# Editing a nanobody against ComFB

The target is the competence protein ComFB from Gammaproteobacteria, possibly a single domain of it: MISISNFYENLVIDQIGRTCEARQLNLDYDATQDIACLALNQLPPRYIRHTIDTIFYIPDEERASIDNAVADAVSNAIDKVTDNPR

The starting nanobody, numbered sequentially along its chain like the target, is: QVQLVESGGGLVQAGDSLRLSCAASGRYFSLYPIGWFRQALGKEREFVAVIGGLNGRTYYTDSVKGRFTISRDNAKNTVYLQMNSLKPEDTAVYYCARARSAGFIYFTNPGGYLYWGQGTQVTVSS

Folding the sequences together gives this model.
């Protein structure tokens, strides 16, 4: 199946997973979804077309910049959600 | 420690329905994609369906589209596979598996999954 998605979606989700495990964060599902939305809204719009098992692709010349932007967006989002818990 | 336990298998007639459950233990269940695979006698394990964690996206192998529905209940740490209009070729051991990473993209590759259940047998007779 072909679909349109945000380039950053899986990167943000993966960063949240890694951060939660590394820091042993105790966040419920709703808070984690809020974090994902806040982080994605902080990143520039970038949409891609992909199919099931589409190889996730980061251009070599952009890799460090993208990694840093995603990490910063997720960190900022976590701080915002944990400073104002529901 | 993440553990997955499948249930709901059995012997049914062609055209019948079954609902499989995959009960998960461990933290962060809701973050990770959960997939269903099946293995018929003498064959390799094949992808059936997957549901994303945070994004909730679902994907199905072509042979089950329109017949099978994957869903999750994060309050119960459980993923379901509703199997309608069952056929003899659906006969297999069904396994659920949790993706290696939360941002998982290799849905049909068993190597992308870290934790596996022990399987539940589904047998569909003519």
């Amino acid at each position: 199946m072909i679909s349109i998605s945000n380039f950053y979606e899986n990167l943000v989700i993966d960063q949240i997973g890694r951060t939660c495990e590394a820091r042993q964060l105790n966040l419920d599902y709703d808070a984690t979804q809020d974090i994902a939305c806040l982080a994605l809204n902080q990143l520039p719009p970038r949409y891609i077309r992909h199919t099931i098992d589409t190889i996730f692709y980061i251009p070599d010349e952009e890799r460090a910049s993208i990694d840093n932007a995603v990490a910063d967006a997720v960190s900022n989002a976590i701080d915002k959600v944990t400073d104002n818990p529901r | 420690q993440v553990q997955l336990v499948e249930s709901g298998g059995g012997l049914v007639q062609a055209g019948d329905s079954l609902r499989l459950s995959c009960a998960a233990s461990g933290r962060y269940f809701s973050l990770y994609p959960i997939g269903w695979f099946r293995q018929a006698l003498g064959k390799e394990r094949e992808f059936v369906a997957v549901i994303g964690g945070l994004n909730g996206r679902t994907y199905y192998t072509d042979s089950v589209k329109g017949r099978f529905t994957i869903s999750r209940d994060n309050a119960k740490n459980t993923v379901y596979l509703q199997m309608n209009s069952l056929k003899p070729e659906d006969t297999a051991v069904y396994y659920c598996a949790r993706a290696r990473s939360a941002g998982f993209i290799y849905f049909t590759n068993p190597g992308g999954y870290l934790y596996w259940g022990q399987g539940t047998q589904v047998t569909v007779s003519s």

Every structure and every effect on binding described here is predicted by computation, not measured.

Trial 1. The nanobody gets glutamine in place of Tyr32 in CDR1, and histidine in place of both Arg98 and Phe104 in CDR3. Predicted affinity falls sharply. In the parent, Tyr32 hydrogen-bonds to ComFB's Glu21, while Arg98 and Phe104 only graze the target's Glu21 and Asn10. The variant has no reliable pose, so its contacts are unknown. A shorter glutamine may fail to reach Glu21, but any of the edits could be responsible.

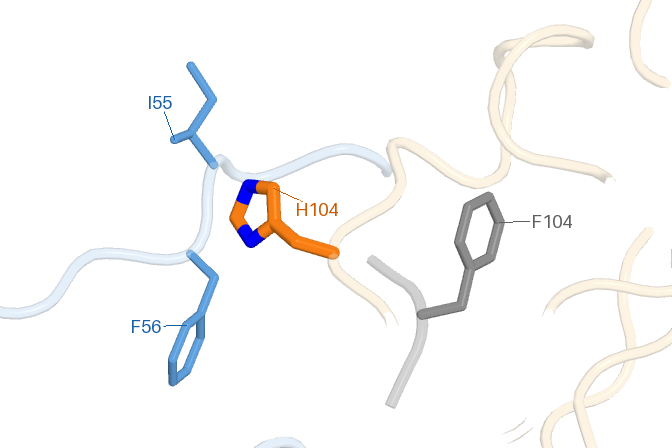
Histidine in place of Phe104, overlaid on the parent's pose near ComFB's Ile55 and Phe56, with the old side chain gray, the new one orange and target residues blue. Throughout, dashed lines are the polar contacts of just the one model drawn; the discussion ignores those that don't recur across predictions.

Trial 2. Asparagine in place of both Tyr28 in CDR1 and Arg57 in CDR2 is expected to reduce affinity greatly. Tyr28 lies against ComFB's Cys20 and Glu21 and hydrogen-bonds to the backbone of Cys20 and Leu25. Asn28 still finds backbone partners along the target's Leu25 to Leu27, but gives up the ring's packing. Asn57, short and neutral, loses the salt bridge to ComFB's Glu9. Both losses probably matter.

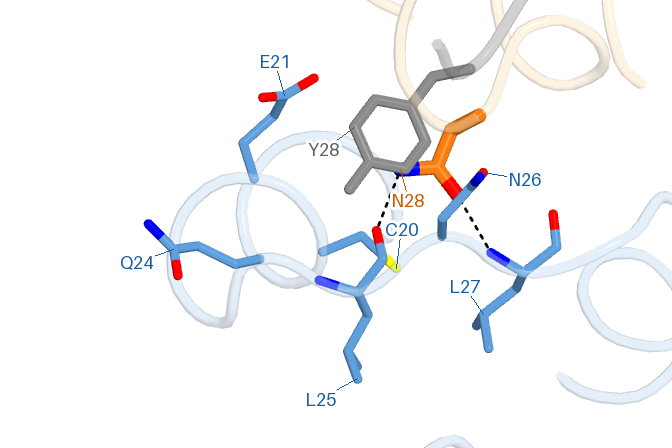
Asparagine in place of Tyr28, with ComFB's Cys20, Glu21 and Gln24 to Leu27.

Trial 3. CDR3 takes lysine in place of Gly103 and arginine in place of Tyr106, and predicted affinity drops steeply. The parent's Gly103 hydrogen-bonds through its backbone to ComFB's Asp14, and Tyr106 rests on the target's Ile55. No dependable pose emerges for the variant. Lysine might seem a good partner for aspartate, but a backbone held this close to the target may leave no room for a side chain.

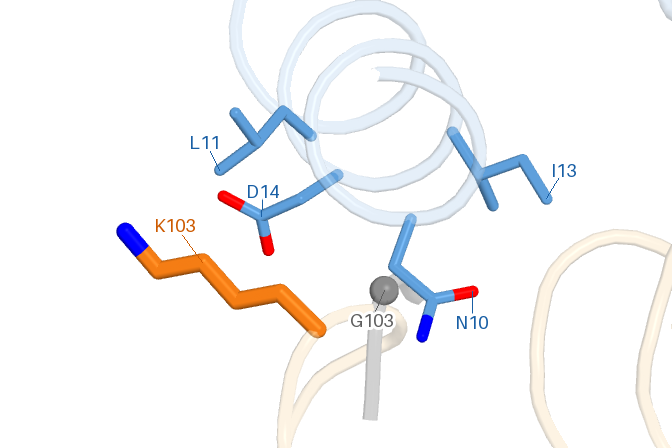
Lysine in place of Gly103, near ComFB's Asn10, Ile13 and Asp14.

Trial 4. With isoleucine in place of Arg57, tyrosine in place of Arg98 and arginine in place of Tyr106, the nanobody is expected to bind far more weakly. The model cannot place it with confidence. Isoleucine cannot form Arg57's salt bridge with ComFB's Glu9, and Arg106 puts a charge where a ring met the target's nonpolar Ile55. Arg98 has little direct contact to lose, though it could help shape CDR3.

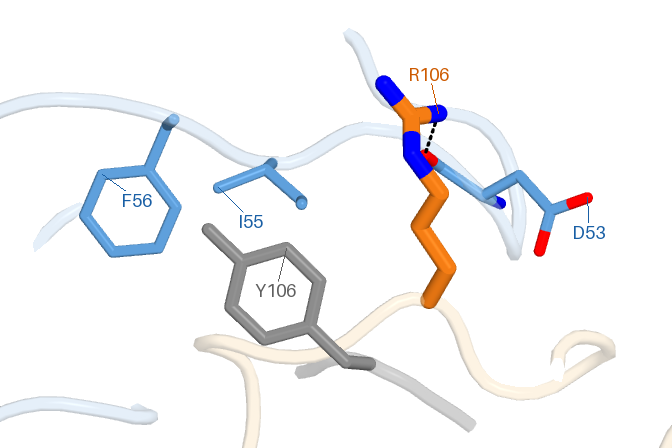
Arginine in place of Tyr106, near ComFB's Asp53, Ile55 and Phe56.

Trial 5. The edits are glutamine in place of Arg27 in CDR1 and tyrosine in place of Phe104. Predicted affinity falls. Arg27's hydrogen bond to ComFB's Gln24 gives way to a faint touch on Asn26, and Tyr104 makes no lasting contact where phenylalanine brushed the target's Asn10. The nanobody's Leu31 also slips off ComFB's Cys20, so a small shift in CDR1 may contribute.

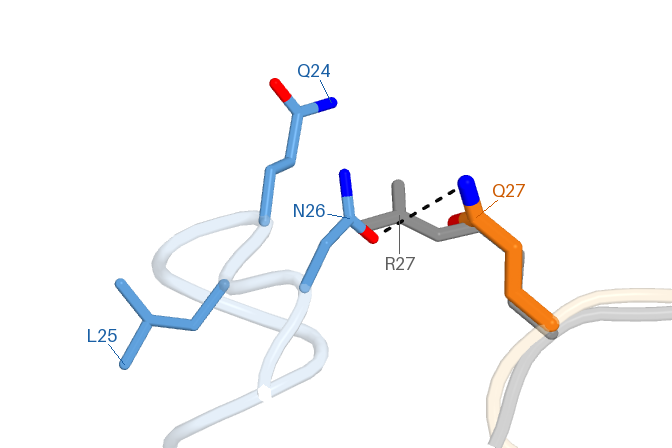
Glutamine in place of Arg27, beside ComFB's Gln24, Leu25 and Asn26.

Trial 6. Threonine in place of Asn55 in CDR2, together with arginine in place of Phe107 in CDR3, is expected to reduce affinity. Asn55 hydrogen-bonds to ComFB's Glu9 and sits against Ile13, whereas Thr55 hardly reaches either. Arg107 here keeps neither phenylalanine's packing with the target's Ile52 nor its backbone hydrogen bond to Asp53. Both loops loosen, and this pair cannot show which edit starts it.

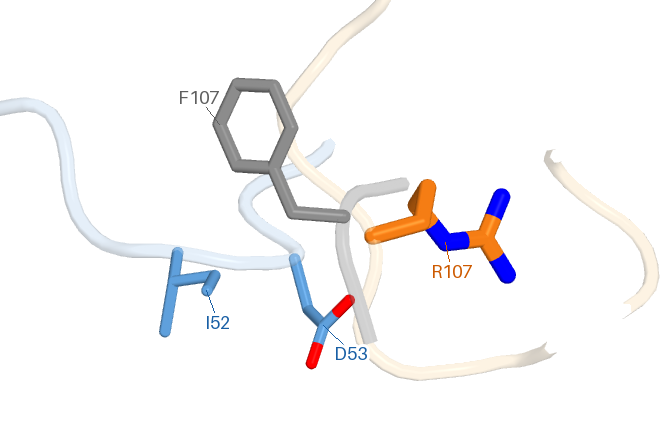
Arginine in place of Phe107, with ComFB's Ile52 and Asp53.

Trial 7. CDR3 receives arginine in place of Ser101, threonine in place of Tyr106 and arginine in place of Phe107. Predicted affinity rises, and the variant becomes the parent. Ser101's hydrogen bond to ComFB's Asp14 becomes a salt bridge with added packing, although Arg101 also comes near the target's like-charged Arg18. Thr106 gives up most of the contact with ComFB's Ile55. Arg107 now preserves the packing with the target's Ile52 and the backbone bond to Asp53, so its effect appears to depend on the accompanying edits. The salt bridge is a plausible source of the gain, but is not tested alone.

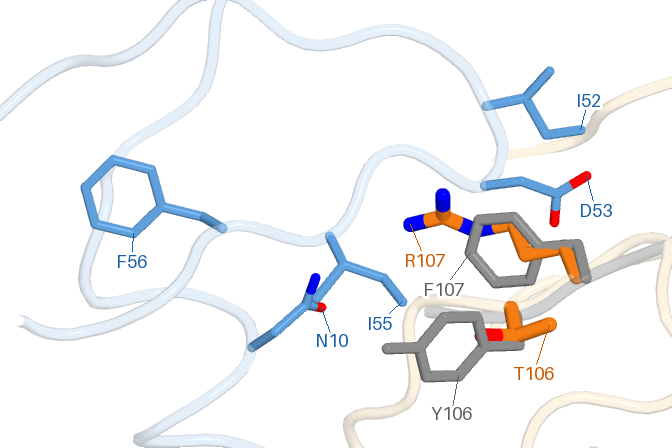
Arginine in place of Phe107 and threonine in place of Tyr106, near ComFB's Ile52, Asp53 and Ile55.

Trial 8. Lysine in place of Arg27 and leucine in place of Phe104 are expected to enhance affinity, and both carry forward into the new parent. The contacts do not explain the gain. Arg27 hydrogen-bonds to ComFB's Gln24 and the backbone of Gln24 and Leu25, while Lys27 merely skims Gln24. Leu104 is as marginal at the target's Asn10 as phenylalanine, and the nanobody's Ile105 loses its contact with ComFB's Ile55. Arg27's hydrogen bonds seem dispensable, then, and are unlikely to account for trial 5 by themselves.

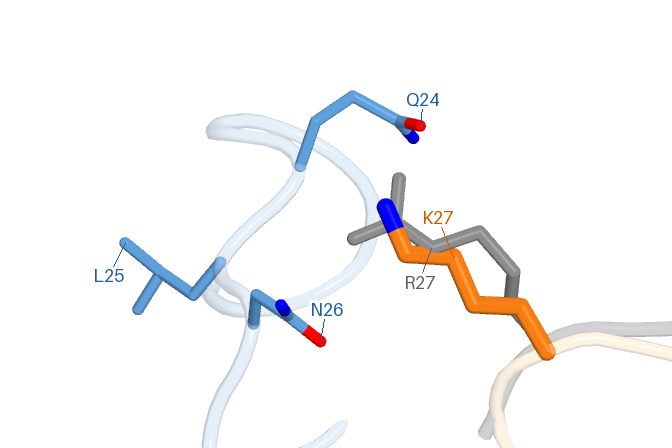
Lysine in place of Arg27, beside ComFB's Gln24, Leu25 and Asn26.

Trial 9. The nanobody takes asparagine in place of Leu31 in CDR1 and isoleucine in place of Leu54 in CDR2. A large fall in predicted affinity follows. Leu31 nestles against ComFB's Cys20 and Thr32, but polar Asn31 only brushes Gly17. Leu54 fits among the target's Ile13, Ile16, Tyr29 and Thr32, with a backbone hydrogen bond to Gln33; Ile54 retains just Ile13. The nanobody's Gly53 also loses its backbone bond to ComFB's Tyr29. Isoleucine is as greasy as leucine but branches nearer the backbone, which suggests that shape matters here.

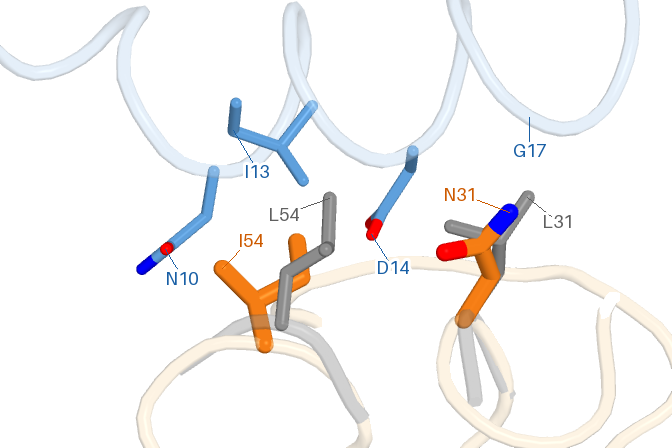
Isoleucine in place of Leu54 and asparagine in place of Leu31, with the parent overlaid on the variant's pose, near ComFB's Ile13, Asp14 and Gly17.

Trial 10. Aspartate in place of Tyr59 in CDR2 and glutamine in place of Arg101 send predicted affinity far down. Asp59 still meets ComFB's Ile52 but lacks tyrosine's hydrogen bond to His50. Gln101 keeps packing and hydrogen bonding with the target's Asp14, without the charge pairing. The nanobody's Arg107 also loses its hold on ComFB's Ile52, so the cost may be spread across both patches.

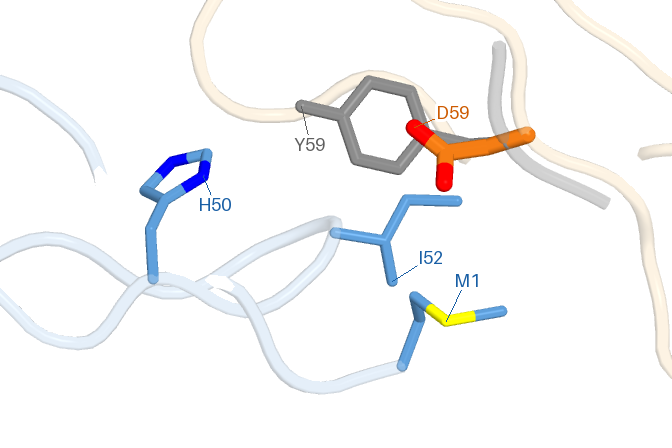
Aspartate in place of Tyr59, with ComFB's Met1, His50 and Ile52.

Trial 11. Arginine in place of Gly53 in CDR2 and leucine in place of Arg107 are expected to weaken binding severely. The variant's position on the target is uncertain. In the parent, Gly53's backbone hydrogen-bonds to ComFB's Tyr29, right beside the closely fitted Leu54, and a bulky arginine could crowd that spot. Leucine also cannot supply Arg107's side-chain hydrogen bond to the backbone of the target's Ile52, although the starting phenylalanine does without it.

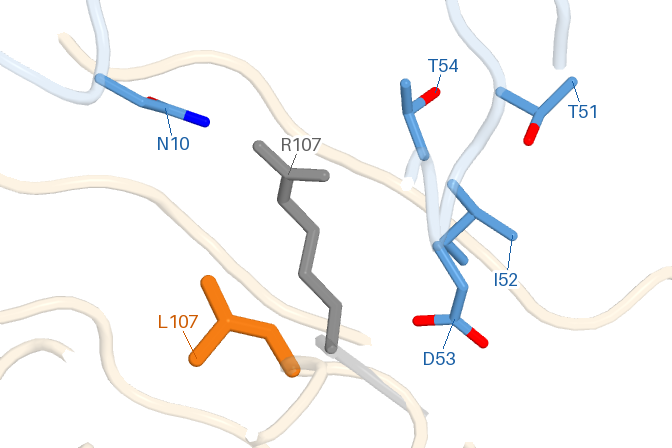
Leucine in place of Arg107, overlaid on the parent's pose near ComFB's Thr51 to Thr54.

Trial 12. With asparagine in place of Arg57 and glycine in place of Arg101, predicted affinity plunges. The edits remove the charges that pair with ComFB's Glu9 and Asp14, and no convincing pose remains. Each trial that replaces Arg57 fares much worse, consistent with an important salt bridge, though other edits always accompany it.

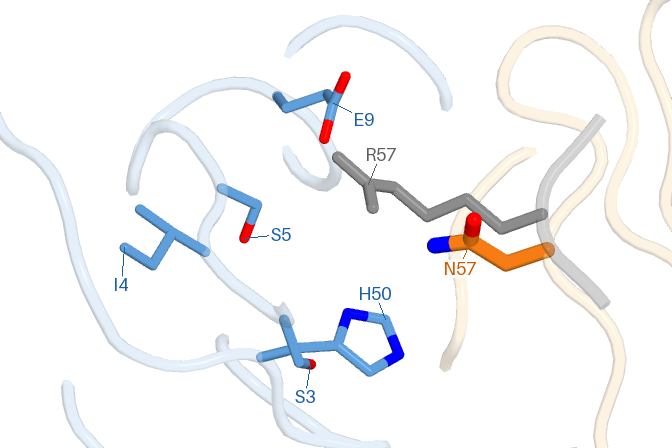
Asparagine in place of Arg57, near ComFB's Ser5, Glu9 and His50.

Trial 13. The edits are valine in place of Leu54, phenylalanine in place of Tyr59 and serine in place of Leu104. They are expected to reduce affinity substantially. With no trustworthy pose, the cause can only be inferred. Valine branches early like isoleucine and is smaller, so it may underfill the patch around ComFB's Ile13, Ile16 and Tyr29. Phenylalanine lacks the hydroxyl that bonds to the target's His50, while Leu104 has only a glancing contact to give up.

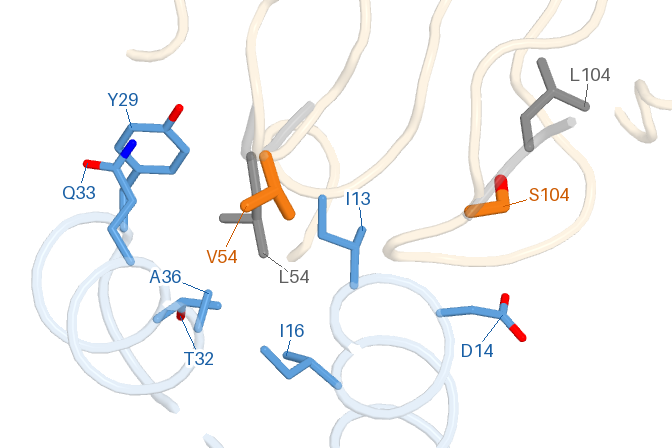
Valine in place of Leu54 and serine in place of Leu104, overlaid on the parent's pose near ComFB's Ile13, Ile16, Tyr29 and Thr32.

Trial 14. Arginine returns in place of Lys27, alongside phenylalanine in place of Asn55 and threonine in place of Arg101. Predicted affinity is much lower. Arg27 regains its hydrogen bonds around ComFB's Gln24, but Thr101 scarcely reaches the target's Asp14. Phe55 lies against ComFB's Glu9, Ile13 and Leu40 without bonding to Glu9. Next door, the nanobody's Gly53 and Leu54 lose their backbone bonds to the target's Tyr29 and Gln33, so the larger ring may be displacing CDR2.

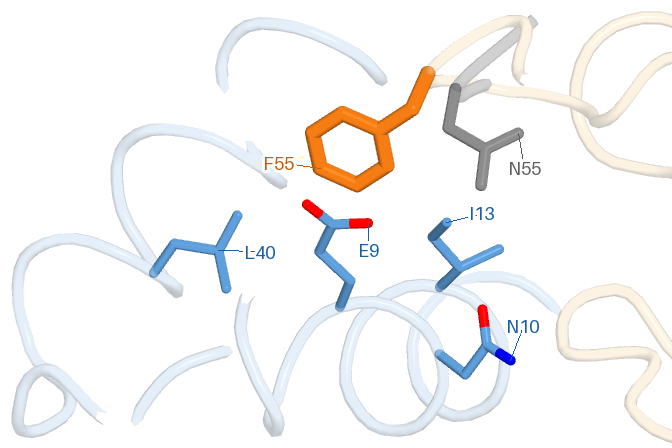
Phenylalanine in place of Asn55, among ComFB's Glu9, Asn10, Ile13 and Leu40.

Trial 15. Tryptophan in place of Tyr32, phenylalanine in place of Gly103 and proline in place of Thr106 bring a steep decline in predicted affinity. The model settles on no clear pose. Tryptophan lacks the hydroxyl that Tyr32 offers ComFB's Glu21, and proline may constrain CDR3 even though Thr106 only skirts the target's Asp53. As in trial 3, a large side chain at position 103 could obstruct the backbone's approach to ComFB's Asp14.

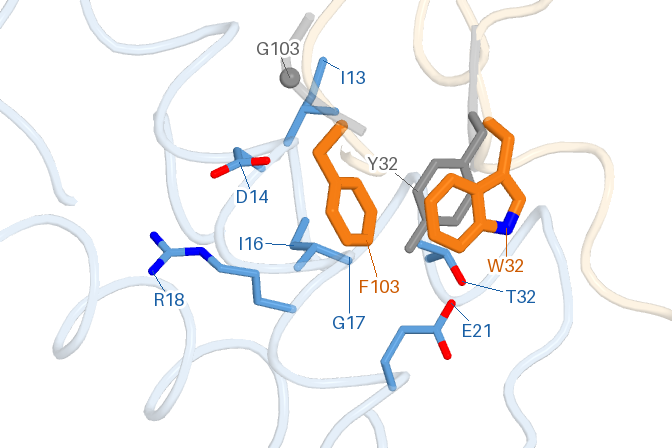
Phenylalanine in place of Gly103 and tryptophan in place of Tyr32, overlaid on the parent's pose near ComFB's Asp14, Gly17 and Glu21.

Trial 16. Arginine in place of Tyr28 and serine in place of Tyr59 are expected to reduce affinity considerably. Arg28 keeps the packing with ComFB's Cys20 and Glu21 and the bond to Leu25's backbone, but loses the one to Cys20. Little Ser59 lets go of the target's His50 and hardly meets Ile52. Some contacts form elsewhere, but the nanobody's Leu31, Gly53 and Leu54 part from ComFB's Cys20, Tyr29 and Ile16 respectively, suggesting that the whole fit shifts.

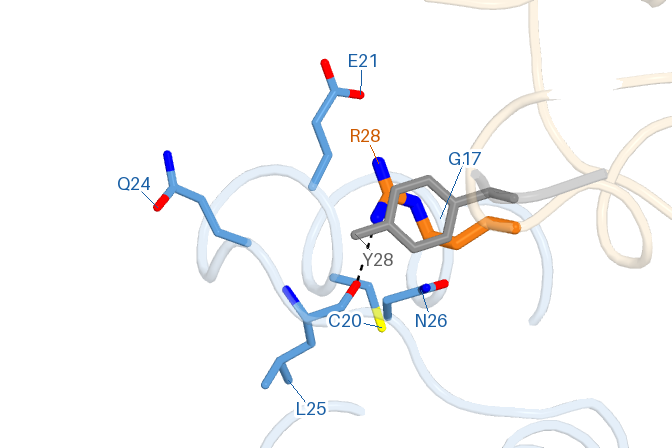
Arginine in place of Tyr28, near ComFB's Cys20, Glu21 and Leu25.

The best design is the one from trial 8, carrying Lys27, Arg101, Leu104, Thr106 and Arg107. Its modelled interface is confident, and its predicted affinity is far above that of the start. Its sequence is: QVQLVESGGGLVQAGDSLRLSCAASGKYFSLYPIGWFRQALGKEREFVAVIGGLNGRTYYTDSVKGRFTISRDNAKNTVYLQMNSLKPEDTAVYYCARARRAGLITRTNPGGYLYWGQGTQVTVSS

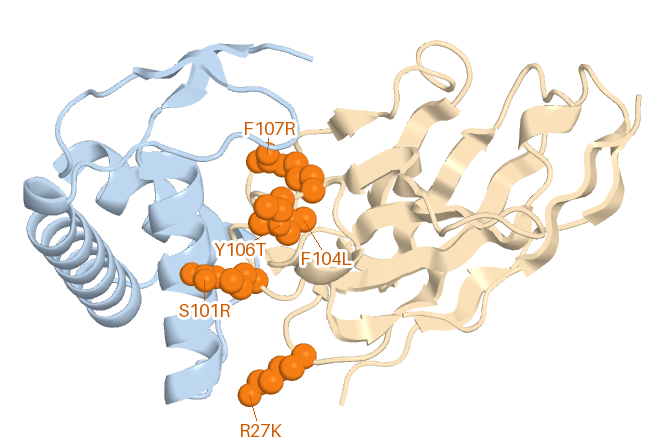
The whole final complex, with ComFB pale blue, the nanobody pale orange and the side chains that differ from the start as orange spheres.

What does ComFB want from a binder? Edits always come in groups here, so the evidence for any one position is indirect. Along the target's helices, the predictions favor leucines at nanobody positions 31 and 54 for the patch formed by Ile13, Ile16, Cys20, Tyr29 and Thr32. They favor arginines at 57 and 101 opposite ComFB's Glu9 and Asp14, with the nanobody's Asn55 also bonding to Glu9. Tyrosines at 28, 32 and 59 offer hydrogen bonds to the target's backbone at Cys20 and Leu25, to Glu21 and to His50 respectively. ComFB's loop at Ile52 and Asp53 is held by the nanobody's Arg107 and Thr108, with framework Phe47 also against Ile52.

The predictions favor keeping the nanobody's Gly53 and Gly103, whose backbones bond to the target. They disfavor a polar residue at 31, early branching at 54, threonine or a bulky ring at 55, and removing the charge at 57 or 101. Positions 27, 104 and 106 make little contact in the best design and leave some room for change, though even there the predictions favor only certain combinations.